Point mutations in a minibinder against a phosphotyrosine protein phosphatase I domain

The target was a phosphotyrosine protein phosphatase I domain-containing protein from Actinomycetota.

Target sequence: MIGEKVKILFVCTGNICRSAMAESLFNHHARQHGLEIKAHSSGTDAIFGNSATDLASEVLADRGIDLKDHRAQQLTSDQIADSQIVIAMTRQHETAIAKEDQLARSRTFLTGEISRIGSQIGPLKSQNLEDWLQVLNEARGGHMTTGRLRDEIADPWGQPRDIYEQTAKRLEGHIIHLVRLLSDDQRSNA

Starting binder sequence: QKKVKKKIKKYYKKMMKLLERMAKKLGISKEFYAELEEDLAAFYDNVQNLDPSEVNMDMYKKAYKQIIRDQLKEDGYSSEDVKEFIKEIDKQ

In silico complex, binder last:
Amino acid sequence: MIGEKVKILFVCTGNICRSAMAESLFNHHARQHGLEIKAHSSGTDAIFGNSATDLASEVLADRGIDLKDHRAQQLTSDQIADSQIVIAMTRQHETAIAKEDQLARSRTFLTGEISRIGSQIGPLKSQNLEDWLQVLNEARGGHMTTGRLRDEIADPWGQPRDIYEQTAKRLEGHIIHLVRLLSDDQRSNA
Amino acid sequence: QKKVKKKIKKYYKKMMKLLERMAKKLGISKEFYAELEEDLAAFYDNVQNLDPSEVNMDMYKKAYKQIIRDQLKEDGYSSEDVKEFIKEIDKQ
């Protein structure tokens, strides 16, 4: 049902911690579920070409995921337009995305938000993706609302390794759930 | 258009006072109150930064009530407590 044309854009500030980890976590778990959706990432204030932080790389390496080839990119309106789902880490990132492309509001969610609201409305299954996203947007309260504090992923920058680990664990939990929501999974009926 | 944002500002101030009263009545913890207050403030700020053509008073009220319903339910308040809060919002 969903093919390689579907793209997810993860957005944080520098594109060296949260969104870099989220991109790789998503692509890793999507591959394992046979889901043909690809994630990309960018930052609202990125230095082009920067590597992921050492600590982000370390905590992902513990999960068998290699970030060595990640290079930071600045958020652009073209990246947003090319993405069917945009996932922000914080409300500030939501605001920056909307400033770049106001039409993206209805398909932009916080990481915890898409996971939580997805649980309420159920998985995509054989539905049209745009219709499913419209139901998600309506369920959260429509375009005038923002994400909420509990659905954010806090910035681990400058924090010790255990905070990076907690961040990766929180991202991975939401991402596994999102992959399951997006899967055309006939096996769940077995 | 600028007038609808001014009405929303007045409504927001009323709702934050109501929130304080209802938090005491329902025994809402300081931690949950602070989170709810911050989320409602972020919602208000977002609306004030939208293009005026995208802002509608009835939609603001509807979204405000949905935020209250969802967050109270998640924190374990009964549907009766939630309905009472919504009724108080509708009286304003």

All structures and binding effects described here were predicted by computation, and none were measured.

With the starting binder as the reference, the N46S mutant was predicted to bind more loosely. In the binder's second helix, N46 had hydrogen-bonded to target R105 and the M144 backbone while resting against T146. Serine kept only the bond to R105, probably because it was too short to bridge these partners.

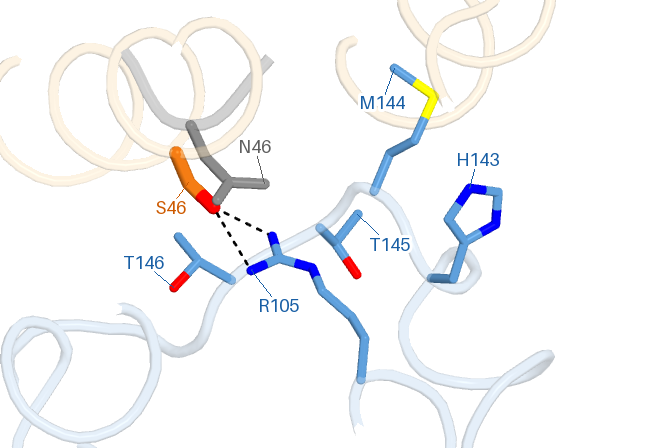
Binder mutation N46S beside target R105 and H143 to T146, with the old side chain gray, the new one orange and target residues blue. Only one of the repeated predictions is pictured each time, with dashes for its possible hydrogen bonds; the text goes by what most predictions agree on, which may be fewer bonds.

In the calculations, L50W appeared to compromise binding severely. L50, in the loop after the second helix, had lain against target R105 and M144. Tryptophan touched H143 and M144 instead, and binder E54 lost its backbone hydrogen bond to H143. The bulky ring may have disturbed the fit of the loop.

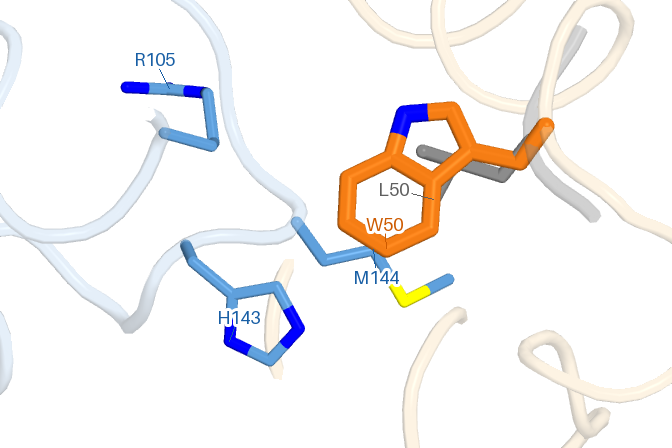
Binder mutation L50W with target R105, H143 and M144.

Modeling suggested that, with F43H, the binder lost affinity. The second-helix phenylalanine had covered target M144 and T145. Histidine exchanged this packing for a hydrogen bond to the M144 backbone. Binder E38 gained contact with L149, but binder Y60 lost contact with M144. A polar bond seemed a poor replacement for nonpolar cover of the methionine.

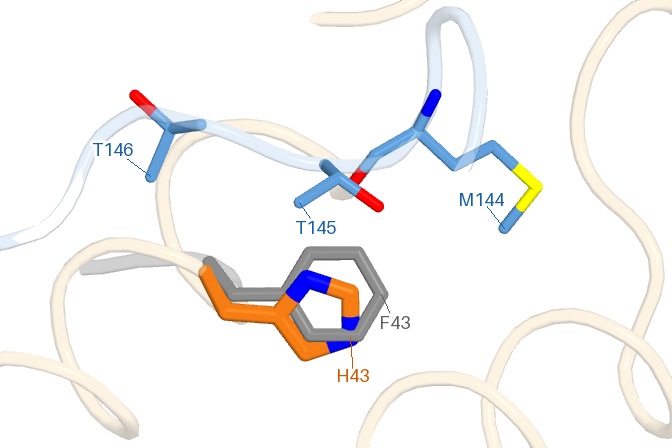
Binder mutation F43H with target M144, T145 and T146.

Introducing E54M into the binder's loop raised its predicted affinity. The backbone hydrogen bond to target H143 persisted, and methionine added packing against that histidine. A flexible, uncharged chain probably lay along the ring more readily than glutamate had. This mutant became the reference.

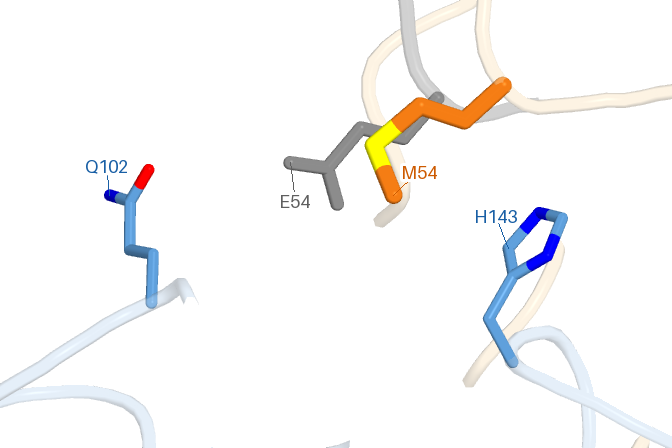
Binder mutation E54M with target Q102 and H143.

Applied to this reference, L50F was predicted to be detrimental. Leucine now touched only target M144, whereas phenylalanine also reached Q102 and H143. Elsewhere, binder Q71 met R148 and binder Q66 lost its hydrogen bond to the A139 backbone. The broader contact did not help, again suggesting that an aromatic ring fitted poorly here.

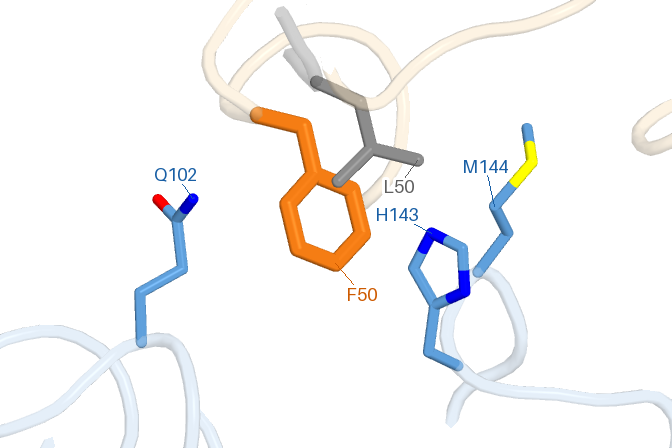
Binder mutation L50F with target Q102, H143 and M144.

The D75E mutant was probably indistinguishable from the reference, which was retained. Either acid at this third-helix position formed a salt bridge with target R150, so chain length seemed to matter little. Binder E74 lost its own bridge to R150, while Q71 gained contact with R148.

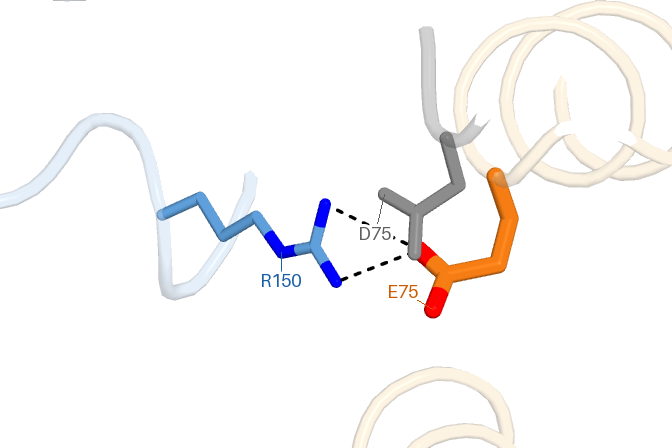
Binder mutation D75E with target R150.

According to the calculations, N49V appeared to boost binding. N49, at the end of the second helix, had made no lasting contact with the target. Valine settled against target T95 and K99, plausibly burying the threonine methyl group and the hydrocarbon stem of the lysine. Binder Q71 also met R148, and E74 lost its bridge to R150. The mutation was carried forward with E54M in the new reference.

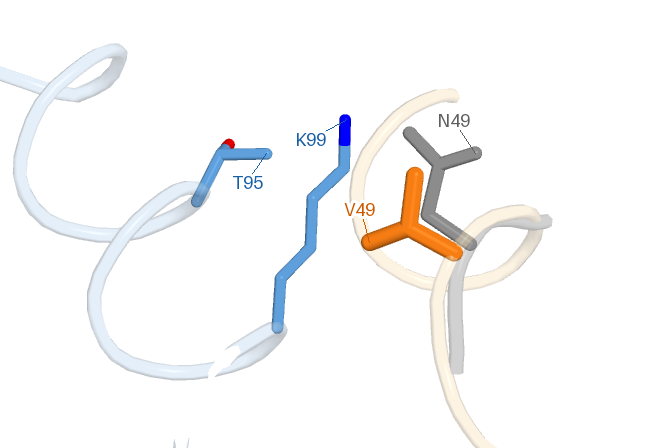
Binder mutation N49V with target T95 and K99, with the old binder superimposed on the new pose.

Modeling indicated that, with M59E, the binder retained its affinity. The third-helix methionine had rested against target H143 and M144, which glutamate only grazed, and binder Y60 also lost contact with M144. These losses did not explain the neutral outcome. The reference kept M59.

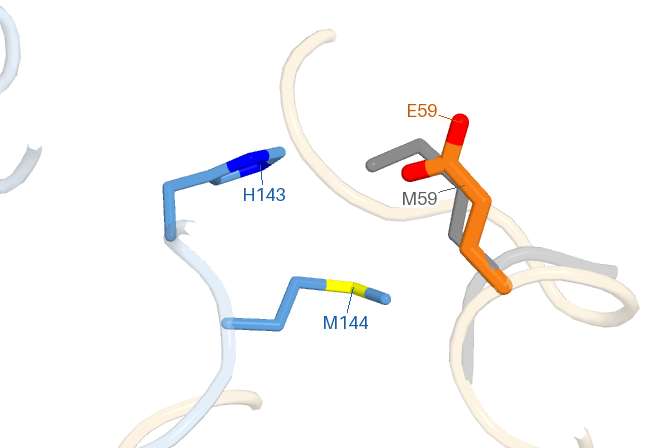
Binder mutation M59E with target H143 and M144.

Introducing Q71D into the third helix lowered the predicted affinity. Glutamine had lain against target R148, and aspartate formed a salt bridge with it instead. Binder E35 gained contact with L149 and the V49 backbone bonded to Q102, while Q66 lost its bond to A139. The contacts gave no clear cause, although the new bridge may not have repaid the lost packing and the cost of stripping water from a charge.

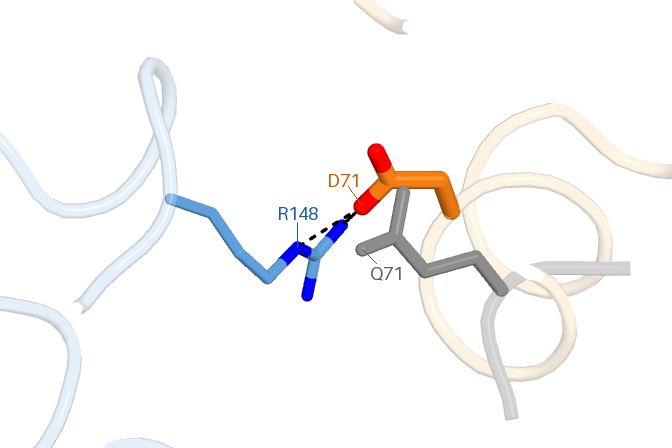
Binder mutation Q71D with target R148.

Applied to the same reference, F43E was predicted to weaken binding. Glutamate still touched target T145 but no longer M144. Gains elsewhere, between binder E35 and L149, V49 and Q102, and E74 and R150, did not compensate. Both polar replacements of F43 had thus given up packing against M144, which supported a need for a hydrophobic side chain.

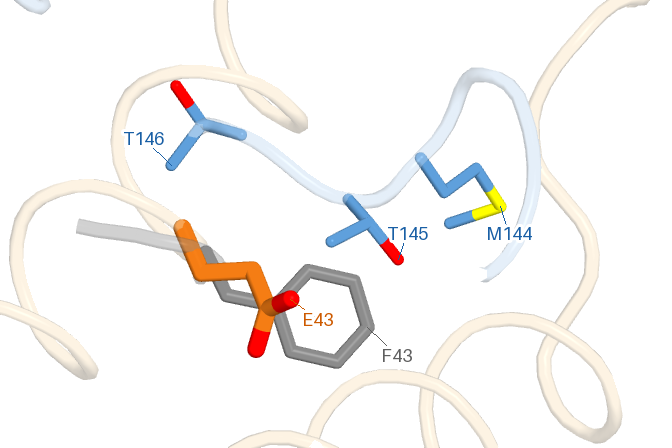
Binder mutation F43E with target M144, T145 and T146.

The A63N mutant was predicted to bind about as tightly as the reference and was not kept. In the third helix, alanine had only brushed target G141 and T145, whereas asparagine hydrogen-bonded to the G141 backbone and pressed against T145. Binder E35 and V49 also gained contacts, but M59 lost H143 and Q66 lost A139, so gains and losses may have canceled.

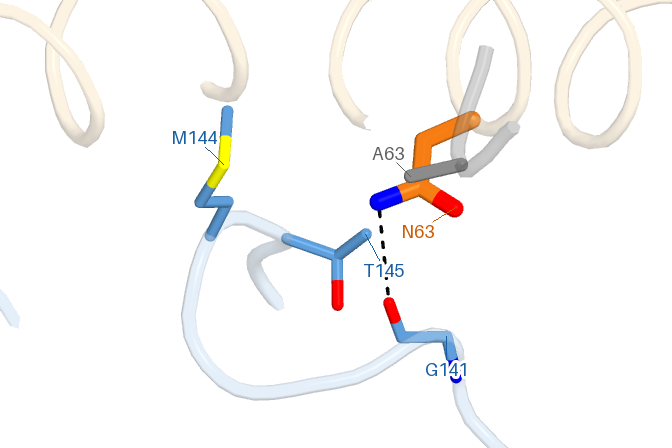
Binder mutation A63N with target G141, M144 and T145.

In the calculations, A42S appeared neutral, and the reference stood. Serine preserved the contact between this second-helix position and target R91, and its hydroxyl allowed a hydrogen bond to T146. Binder V49 gained a backbone bond to Q102 but left T95. The added bonds may have done little more than replace bonds to water.

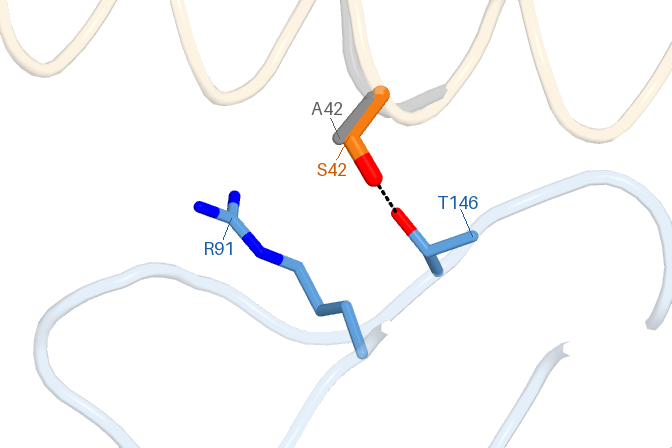
Binder mutation A42S with target R91 and T146.

Modeling suggested that, after V55I, the binder's affinity was essentially unchanged. The loop valine had scarcely reached target M144, while the longer isoleucine made firm contact, and the V49 backbone again bonded to Q102. With M144 already surrounded by nonpolar binder residues, further cover perhaps added little. V55 was retained.

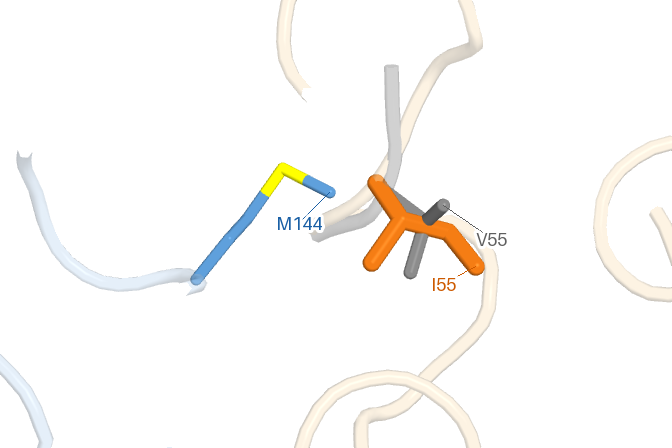
Binder mutation V55I with target M144.

Introducing D39F into the second helix left the predicted affinity about the same. Aspartate had formed a salt bridge with target R91, touched R148 and hydrogen-bonded to the L149 backbone. Phenylalanine instead lay along T146, G147 and R148. Binder Q66 gained a bond to the E138 backbone, while V49 lost T95 and D75 lost its bridge to R150. Packing by the ring may have offset the lost polar interactions. The reference kept D39.

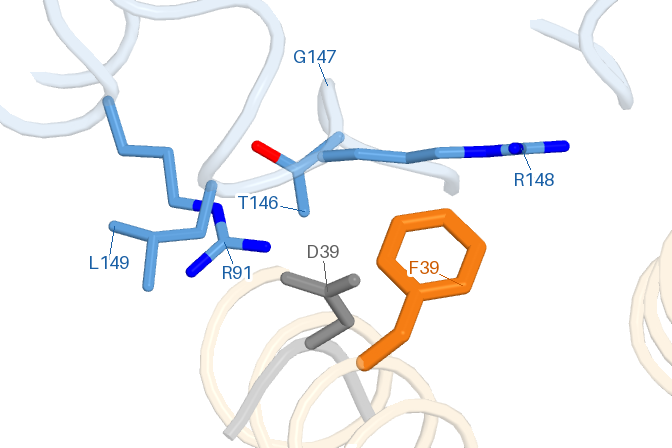
Binder mutation D39F with target R91 and T146 to L149.

Applied to the third helix, E74D was predicted to be neutral and was not adopted. The shorter acid preserved the salt bridge to target R148, presumably because the long arginine side chain could adjust to either partner.

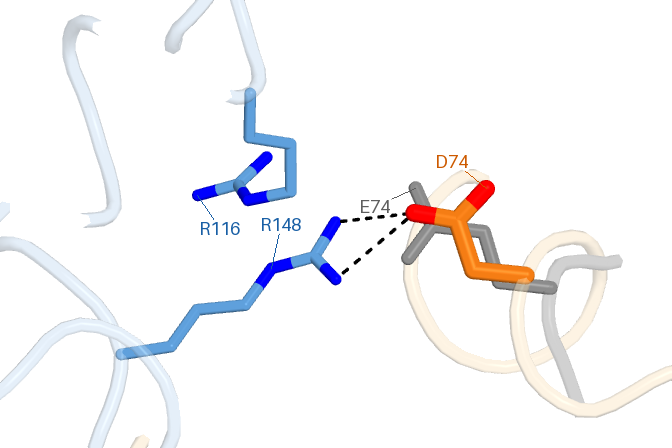
Binder mutation E74D with target R116 and R148.

The M54E mutant, a reversion to the starting residue, was probably a looser binder than the reference. Methionine had by then been resting against target Q102 as well as H143, and glutamate kept only the backbone hydrogen bond to H143. This supported side-chain packing as the source of the earlier predicted gain.

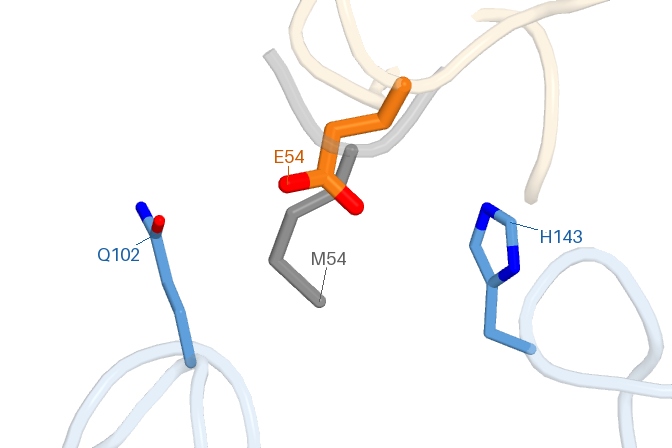
Binder mutation M54E with target Q102 and H143.

According to the calculations, V47T appeared to leave binding unaffected. Threonine, branched like valine and similar in size, maintained the contact between this second-helix position and target M144. Shape may have sufficed here despite the added hydroxyl. V47 remained in the reference.

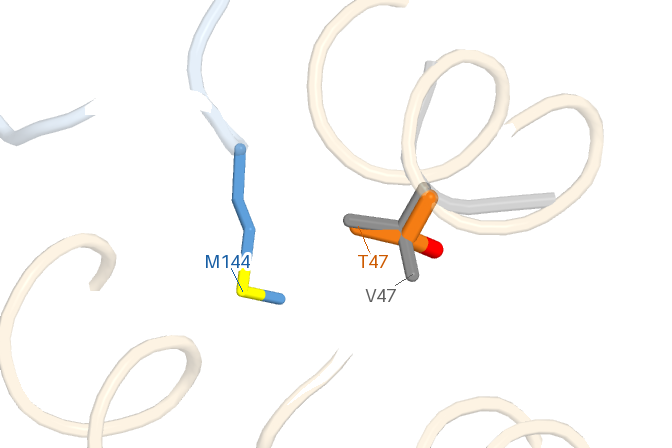
Binder mutation V47T with target M144.

Modeling suggested that, with L50Q, the binder lost affinity. Glutamine traded the leucine's packing against target M144 for a hydrogen bond to the H143 backbone. Binder M54 also lost contact with Q102, although E74 regained its bridge to R150. Together with the aromatic mutants, this implied that position 50 preferred a nonpolar side chain of moderate size.

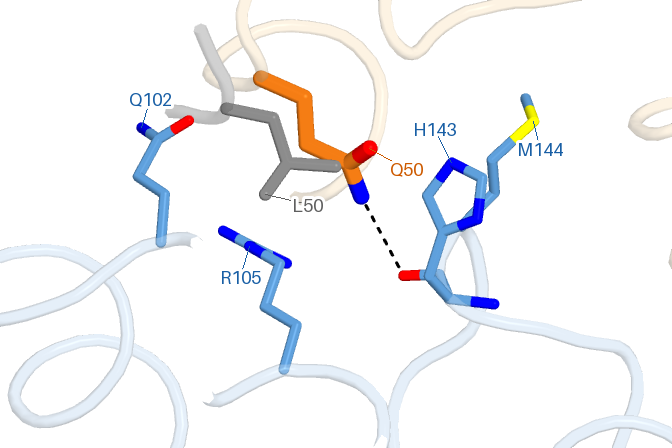
Binder mutation L50Q with target Q102, R105, H143 and M144.

The best design overall carried E54M and N49V. It was predicted to bind better than the starting binder, and its interface was modeled with confidence.

Final binder sequence: QKKVKKKIKKYYKKMMKLLERMAKKLGISKEFYAELEEDLAAFYDNVQVLDPSMVNMDMYKKAYKQIIRDQLKEDGYSSEDVKEFIKEIDKQ

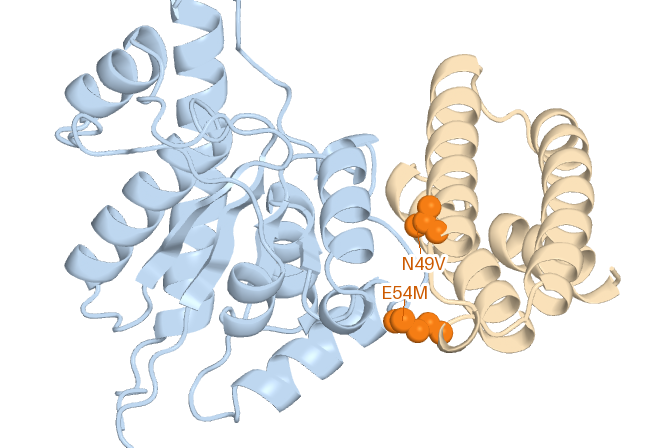
The final complex, with the target pale blue, the binder pale orange and the side chains that differ from the start shown as orange spheres.

Overall, the predictions favored a binder that fitted closely around the target loop from H143 to T146, especially M144. This called for a hydrophobic ring at binder position 43, leucine at 50, and an asparagine at 46 long enough to reach the M144 backbone and T146. The predicted gains came from nonpolar side chains beside this core, with valine at 49 against target T95 and K99, and methionine at 54 against Q102 and H143. Binder positions 42, 47, 55, 59 and 63 tolerated the substitutions tried without benefiting from them.

Binder acids E35, E38, D39, E74 and D75 paired with target R91, R148 and R150, but the predictions allowed latitude here, accepting either acid at 74 or 75 and even phenylalanine at 39. They disfavored polar replacements at 43 and 50, aromatic bulk at 50, shortening N46 to serine, glutamate at 54, and aspartate in place of Q71. Against this target, a new hydrogen bond or salt bridge at the mutated position never sufficed to improve predicted binding, whereas well-placed nonpolar packing could.